Interviewer: The binder covers a largely helical surface of a Lachnospiraceae penicillinase repressor, where leucines, isoleucines and a tryptophan lie among charged residues.

The target sequence is: MKELHELTKSELEIMKILWQADHDLLLSEILPLIEQKFNKSWKRQTVSTFLSHLIEKGVATSYRKGRYFYYRAIVTEDSYKLNEINNTVNFWCNGSVKNLISALCDQEKLSISQTEKIERILDELDN

The starting design, a 73-residue minibinder with two helices at the interface, is: SPKPLTEEEKRELLLALADPILRARDIIRDFMRRLEEADRKEPTEEELRELREQLHEPSSQIIKIILDAADRQ

A model of the two together, with the target as the first chain:
């Protein structure tokens, strides 16, 4: 079974282009979108290399149609985010969403009532 | 007695929490990486204060999202 690998920042930026597109994209379409959205002027070979890594990681695919290769995401953005939360929880917090969130919230000044509400919701998330 | 969250409500809540949780993760990872690069095991009190300041925004967003969910029950 192949796990979803964590994406680098540059890889995630390309995936956001693929997720936001309403059609499968050519490499020539991806290049200007990266520049427009992220202000990066990556060379074609650089983007091609990142796309190859994304395909190897199992989050994108390519196919040929006519003379051209097209790229698309094969996992949804929501599925990626849920997988990333699950990996974070399992790695850092023994599989407990409650432990992760409680640690982040403990440094904030919360009333007793707010703490009780938070604990109730967190208990439900772990079940 | 508030009613329990459905499985779809739990999924929606986790998705709403995803962005601030992953930002907090990245802040903590970067903090730990800097300690490792400096070959130190213990942060200074100033470094801990800075970490807490960086985590304030995502932690506050997490709290707001959870309290809003609790109030809808």
């Amino acid at each position: 079974m192949k796990e979803l690998h964590e994406l680098t920042k540059s890889e995630l930026e390309i995936m956001k282009i693929l997720w936001q597109a309403d059609h499968d994209l050519l490499l020539s379409e991806i290049l200007p979108l990266i520049e427009q959205k992220f202000n990066k002027s990556w060379k074609r070979q650089t983007v091609s290399t990142f796309l190859s890594h994304l395909i190897e990681k199992g989050v994108a695919t390519s196919y040929r149609k006519g003379r051209y290769f097209y790229y698309r995401a094969i996992v949804t953005e929501d599925s990626y985010k849920l997988n990333e939360i699950n990996n974070t929880v399992n790695f850092w917090c023994n599989g407990s969403v409650k432990n992760l969130i409680s640690a982040l919230c403990d440094q904030e000044k919360l009333s007793i009532s707010q703490t009780e509400k938070i604990e109730r919701i967190l208990d439900e998330l772990d079940n | 007695s508030p009613k329990p969250l459905t499985e779809e409500e739990k999924r929606e809540l986790l998705l709403a929490l995803a962005d601030p949780i992953l930002r907090a993760r990245d802040i903590i990872r970067d903090f730990m990486r800097r300690l490792e690069e400096a070959d130190r095991k213990e942060p200074t009190e100033e470094e801990l204060r800075e970490l807490r300041e960086q985590l304030h925004e995502p932690s506050s967003q997490i709290i707001k999202i959870i309290l809003d969910a609790a109030d809808r029950q």

What is our evidence?

Designer: Every structure and outcome here is computed, and none is measured.

Interviewer: The first candidate is L5M. In the binder's opening loop, L5 rests against target E124 and hydrogen-bonds to it through the backbone. Any binding penalty?

Designer: None is predicted, and no bonus either. Methionine keeps both interactions and also reaches target I121 and L125, apparently to little effect. The starting design remains the current lead.

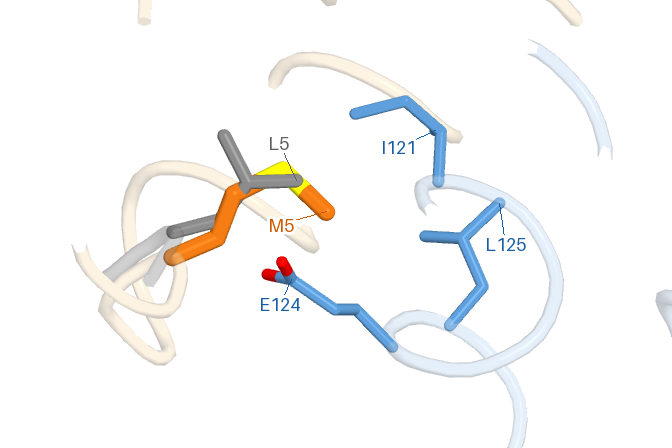
L5M near target I121, E124 and L125, with the old side chain gray, the new one orange and target residues blue. Only one of the repeated predictions is pictured each time, with dashes for its possible hydrogen bonds; only those that persist from model to model count as bonds in the text.

Interviewer: Next is R11L/A18V/A69Y/A70Q. In helix 1, R11 touches target L82, and A18 touches target K81 and I85. In helix 2, A69 has no steady contact, while A70 meets target K117 and I121. Does this improve, impair or maintain binding?

Designer: It likely impairs it severely, and no reliable bound arrangement is predicted. Larger side chains may not fit where alanines approach the target, but no single substitution can be blamed.

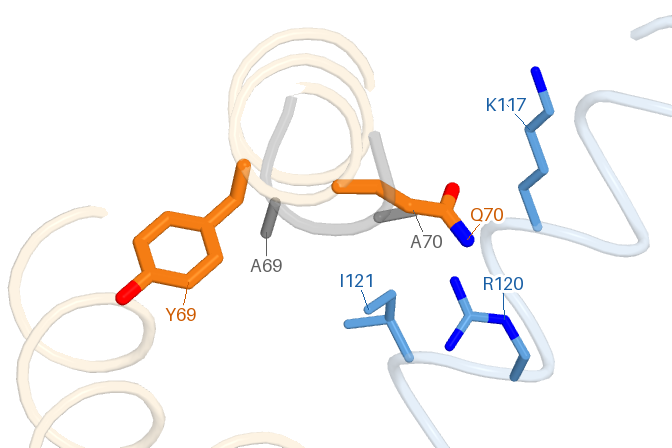
A70Q and A69Y beside target K117, R120 and I121.

Interviewer: L15H replaces a helix 1 leucine lying against target D78 and L82. Does it retain less affinity than the current lead?

Designer: Yes, it is predicted to retain less. Histidine hydrogen-bonds to target D78 but leaves L82. Binder R11 also loses that leucine, and binder R29 loses target W92. The polar bond seems a poor trade for nonpolar packing.

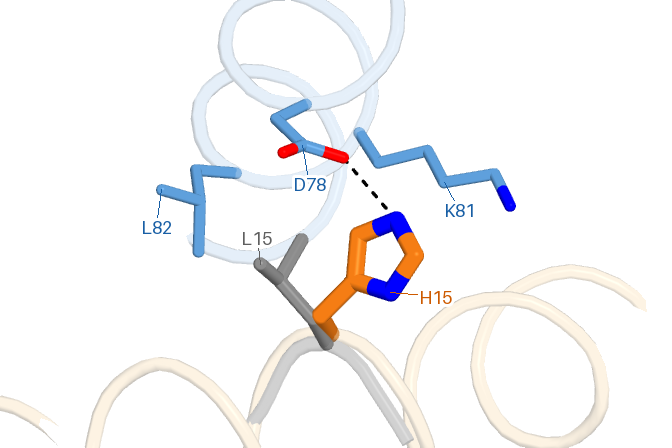
L15H beside target D78, K81 and L82.

Interviewer: L13R/A18R puts two arginines in helix 1, where L13 touches target L125 and A18 meets target K81 and I85. How would you describe the impact?

Designer: Strongly negative, most likely, as the prediction finds no dependable pose. Long, charged side chains probably suit these nonpolar contacts poorly, and target K81 could repel binder R18.

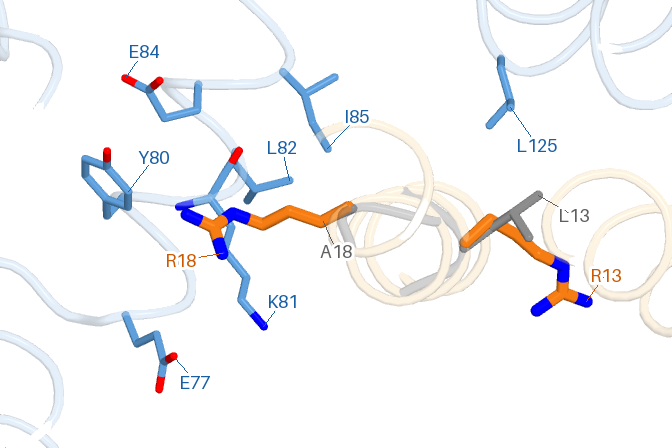
A18R and L13R laid onto the earlier design's pose, near target K81, I85 and L125.

Interviewer: In helix 2, S59 hydrogen-bonds to the backbone of target L104 and touches target E108. Any penalty from S59P?

Designer: None; it's a predicted bonus, and this becomes the current lead. Proline nestles against target L104, C105 and E108. Binder L5, L22 and I62 gain contacts with target I121, I85 and C105, respectively. Better nonpolar packing plausibly outweighs losing the hydrogen bonds from serine and from binder H56 and Q73.

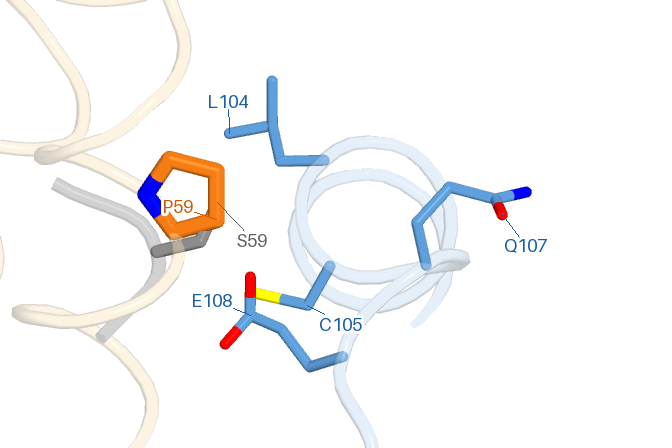
S59P beside target L104, C105 and E108.

Interviewer: Loop residue L5 now touches target I121 as well as E124. Would you estimate that L5M improves, impairs or maintains binding here?

Designer: It is expected to maintain it. Methionine adds target L125 without evident benefit, so leucine stays.

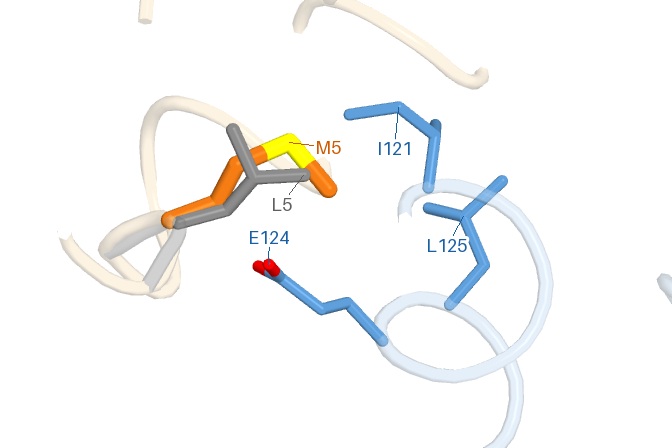
L5M beside target I121, E124 and L125.

Interviewer: K10R/I28V alters helix 1. K10 lies against target E124 and L125, hydrogen-bonding to the E124 backbone, while I28 touches target W92. Does this candidate retain less affinity?

Designer: Yes, far less in the prediction. Arginine keeps only target L125. Valine still touches target W92, but binder R29 no longer does. Either the missing hydrogen bond or thinner packing around the tryptophan could be responsible, although both substitutions look conservative.

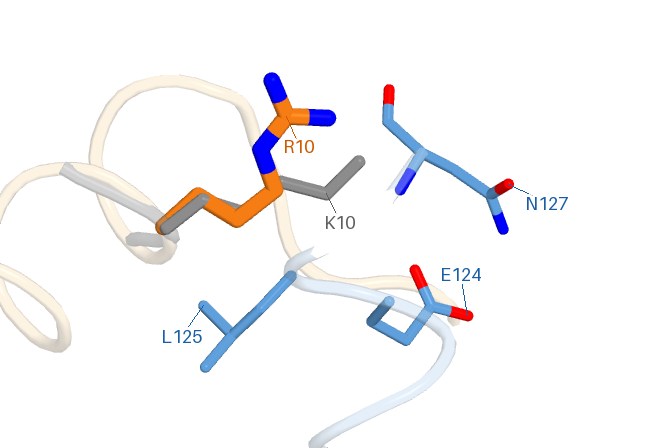
K10R beside target E124, L125 and N127.

Interviewer: In L14M/R52N, the helix 1 leucine contacts target V97 and L125, while the helix 2 arginine has no steady target partner. What is the impact?

Designer: Positive, the prediction suggests, and both substitutions enter the current lead. Methionine keeps those contacts and adds target I85, while binder Q73 regains its hydrogen bond to target R120. Binder N52 has no steady contact either. Methionine's flexible reach is a plausible explanation, though the pair leaves the credit unresolved.

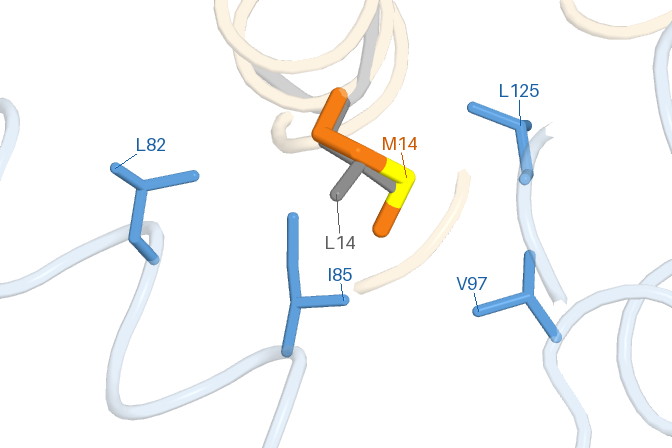
L14M among target I85, V97 and L125.

Interviewer: P2I/K10E replaces the loop proline touching target R120 and the lysine engaging target E124 and L125. Any binding penalty?

Designer: Yes, a predicted penalty. Isoleucine still touches target R120, but binder Q73 loses its bond there. Glutamate keeps target L125, loses the backbone hydrogen bond and sits close to the negative target E124, so repulsion probably contributes.

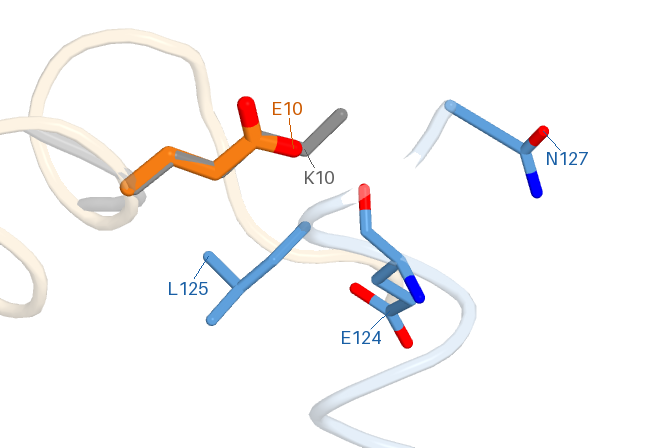
K10E near target E124, L125 and N127.

Interviewer: Consider M14L/P59S/S60M/A69M. M14 contacts target I85, V97 and L125, and P59 contacts target L104, C105 and E108. Also in helix 2, S60 grazes target E108 and A69 has no steady partner. Does binding improve, suffer or hold?

Designer: It is expected to suffer. Leucine keeps only target L125, and serine restores its hydrogen bond to target L104 but loses C105. Binder M60 rests on target E108, and binder M69 brushes target I121. Despite some gains elsewhere, binder L22, R25 and I62 each lose packing. The two reversions may explain the decline, but the new methionines cannot be excluded.

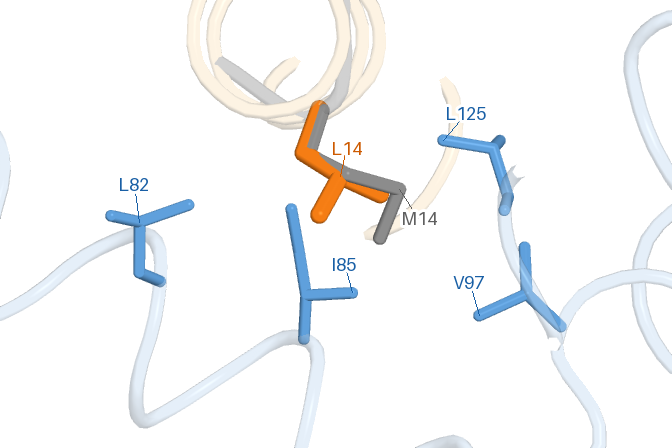
M14L among target I85, V97 and L125.

Interviewer: With M14 in the current lead, L5 still meets target I121 and E124. Does an L5M candidate retain less affinity?

Designer: No, predicted affinity is about the same. Methionine adds target L125, while binder Q73 loses its hydrogen bond to target R120. The substitution is not kept.

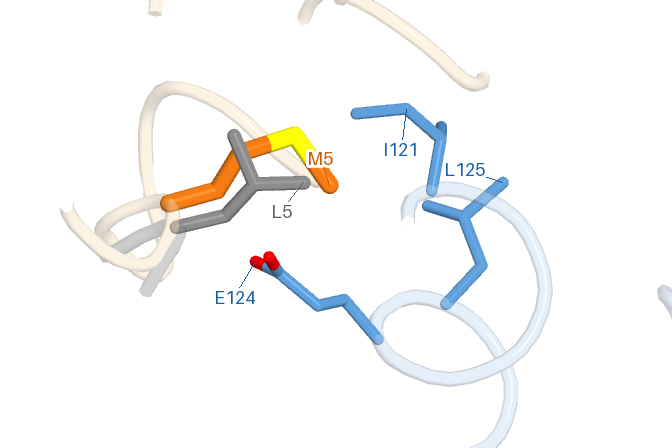
L5M with target I121, E124 and L125.

Interviewer: Now R11Y/L15V/I21L/D39G. In helix 1, R11 touches target L82, L15 touches target D78 and L82, and I21 touches target I101. D39, in a loop, makes no steady contact. How would you describe the impact?

Designer: Most likely positive, by the prediction, and all four join the current lead. Tyrosine and valine preserve the old contacts, and glycine makes no steady one. Binder L21 switches to target I85 and L100, binder L22 gains target K81, and binder A18 loses target I85. Helix 1 may fit the nonpolar surface better, but no substitution is isolated.

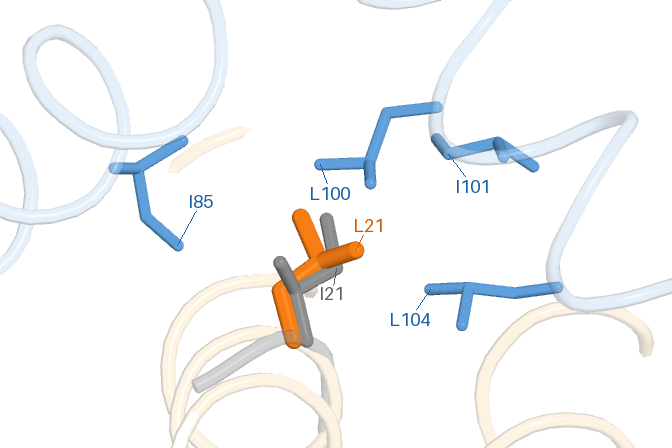
I21L among target I85, L100, I101 and L104.

Interviewer: R25A/I28Y/I62V/D71H spans both helices. R25 forms a salt bridge with target E84 and lies against target T88 and W92, the tryptophan that I28 also touches. I62 meets target I101 and C105, and D71 pairs with target K117. Any penalty?

Designer: Yes, a large predicted one. Alanine only grazes target T88, and tyrosine only grazes target W92 and Q107. Valine keeps its contacts and histidine touches target K117, but both salt bridges vanish, as does the one between binder R29 and target E6. Lost charge pairing and looser packing probably both matter.

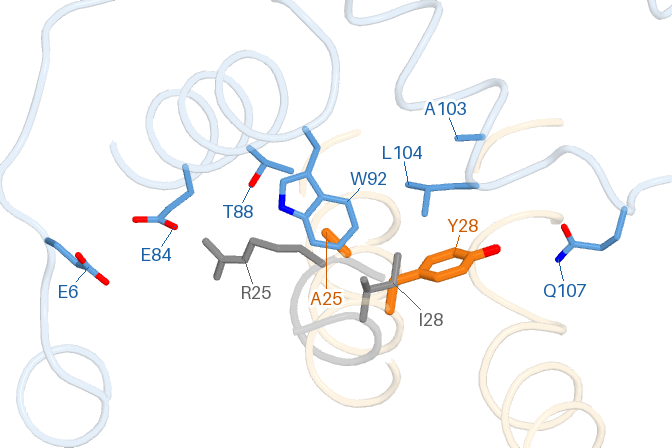
R25A and I28Y near target E6, E84, T88 and W92.

Interviewer: On this current lead, L5 keeps its contacts with target I121 and E124. What is your estimate for L5M?

Designer: It likely maintains predicted binding. The backbone hydrogen bond, which either residue can supply, persists, and reaching target L125 again brings no clear gain. Leucine stays.

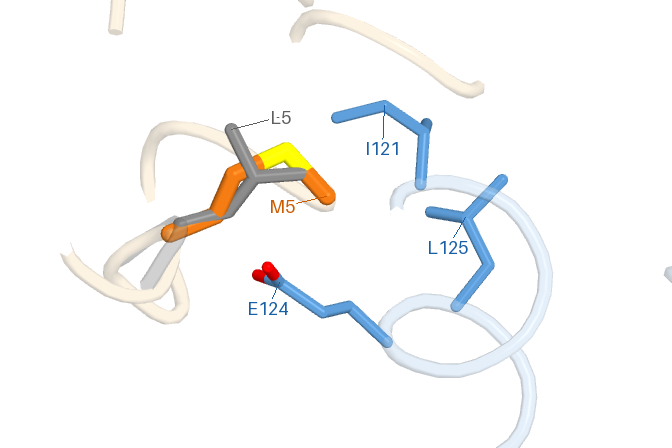
L5M alongside target I121, E124 and L125.

Interviewer: Take P2G/V15P/A70V/D71N. P2 touches target R120, V15 touches target D78 and L82, A70 meets target K117 and I121, and D71 pairs with that lysine. Does this candidate retain less affinity?

Designer: Yes, far less is predicted, with no convincing bound pose. Proline may disrupt helix 1 here, valine may crowd position 70, and asparagine cannot form a salt bridge. Their separate effects are unknown.

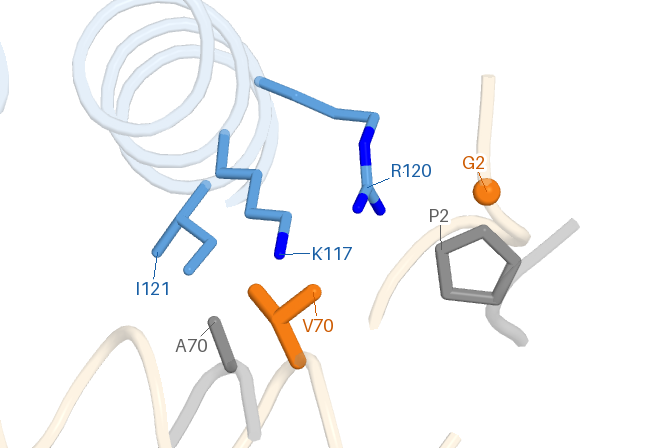
A70V and P2G near target K117, R120 and I121.

Interviewer: L13R alone replaces the helix 1 leucine resting on target L125. What is its impact on binding?

Designer: Strongly negative, according to the prediction. Arginine scarcely reaches target L125, binder L5 loses target I121, and binder K10 loses its packing and hydrogen bond with target E124. The leucine seems to hold this whole corner in place, which could also help explain the L13R/A18R result.

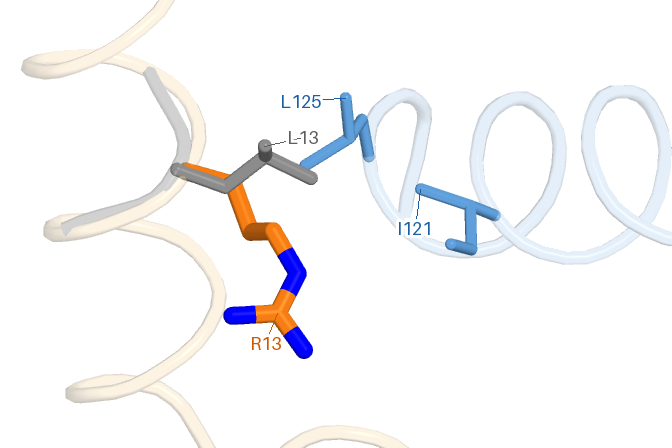
L13R beside target I121 and L125.

Interviewer: Which design is best overall?

Designer: The one carrying R11Y/L14M/L15V/I21L/D39G/R52N/S59P. It is predicted to bind far better than the start, with a confidently modelled interface.

Its sequence is: SPKPLTEEEKYELMVALADPLLRARDIIRDFMRRLEEAGRKEPTEEELRELNEQLHEPPSQIIKIILDAADRQ

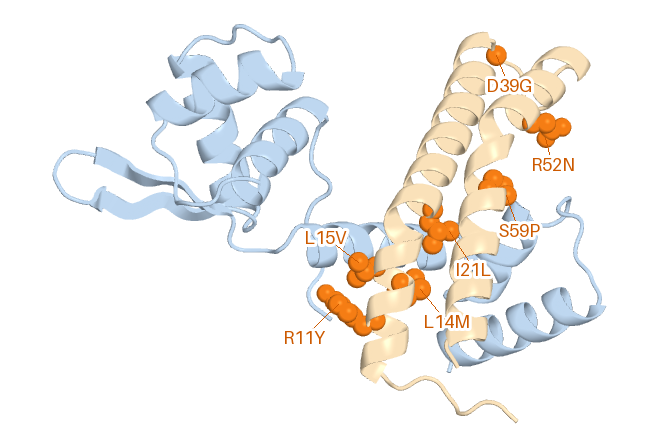
The whole final complex, with the target pale blue, the binder pale orange and side chains that differ from the start as orange spheres.

Interviewer: What does this target want from a binder?

Designer: The predictions favor nonpolar packing along both helices. On helix 1, binder L13 and M14 cover target L125, binder Y11 and V15 meet target L82, binder L21 meets target I85 and L100, and binder I28 meets target W92. On helix 2, proline is favored over serine at 59, while binder I62, I63, I66 and L67 cover the target from I101 to I121.

Around that core, the favored design keeps binder K10 bonded to the target E124 backbone, and binder D19, R25, R29 and D71 paired with target K81, E84, E6 and K117, respectively.

Single substitutions argue against arginine at binder position 13 and histidine at 15, and show no advantage for methionine at 5. With less certainty, because the changes come in groups, the predictions favor keeping binder A18 and A70 small, retaining K10 and the salt bridges, and avoiding proline at 15.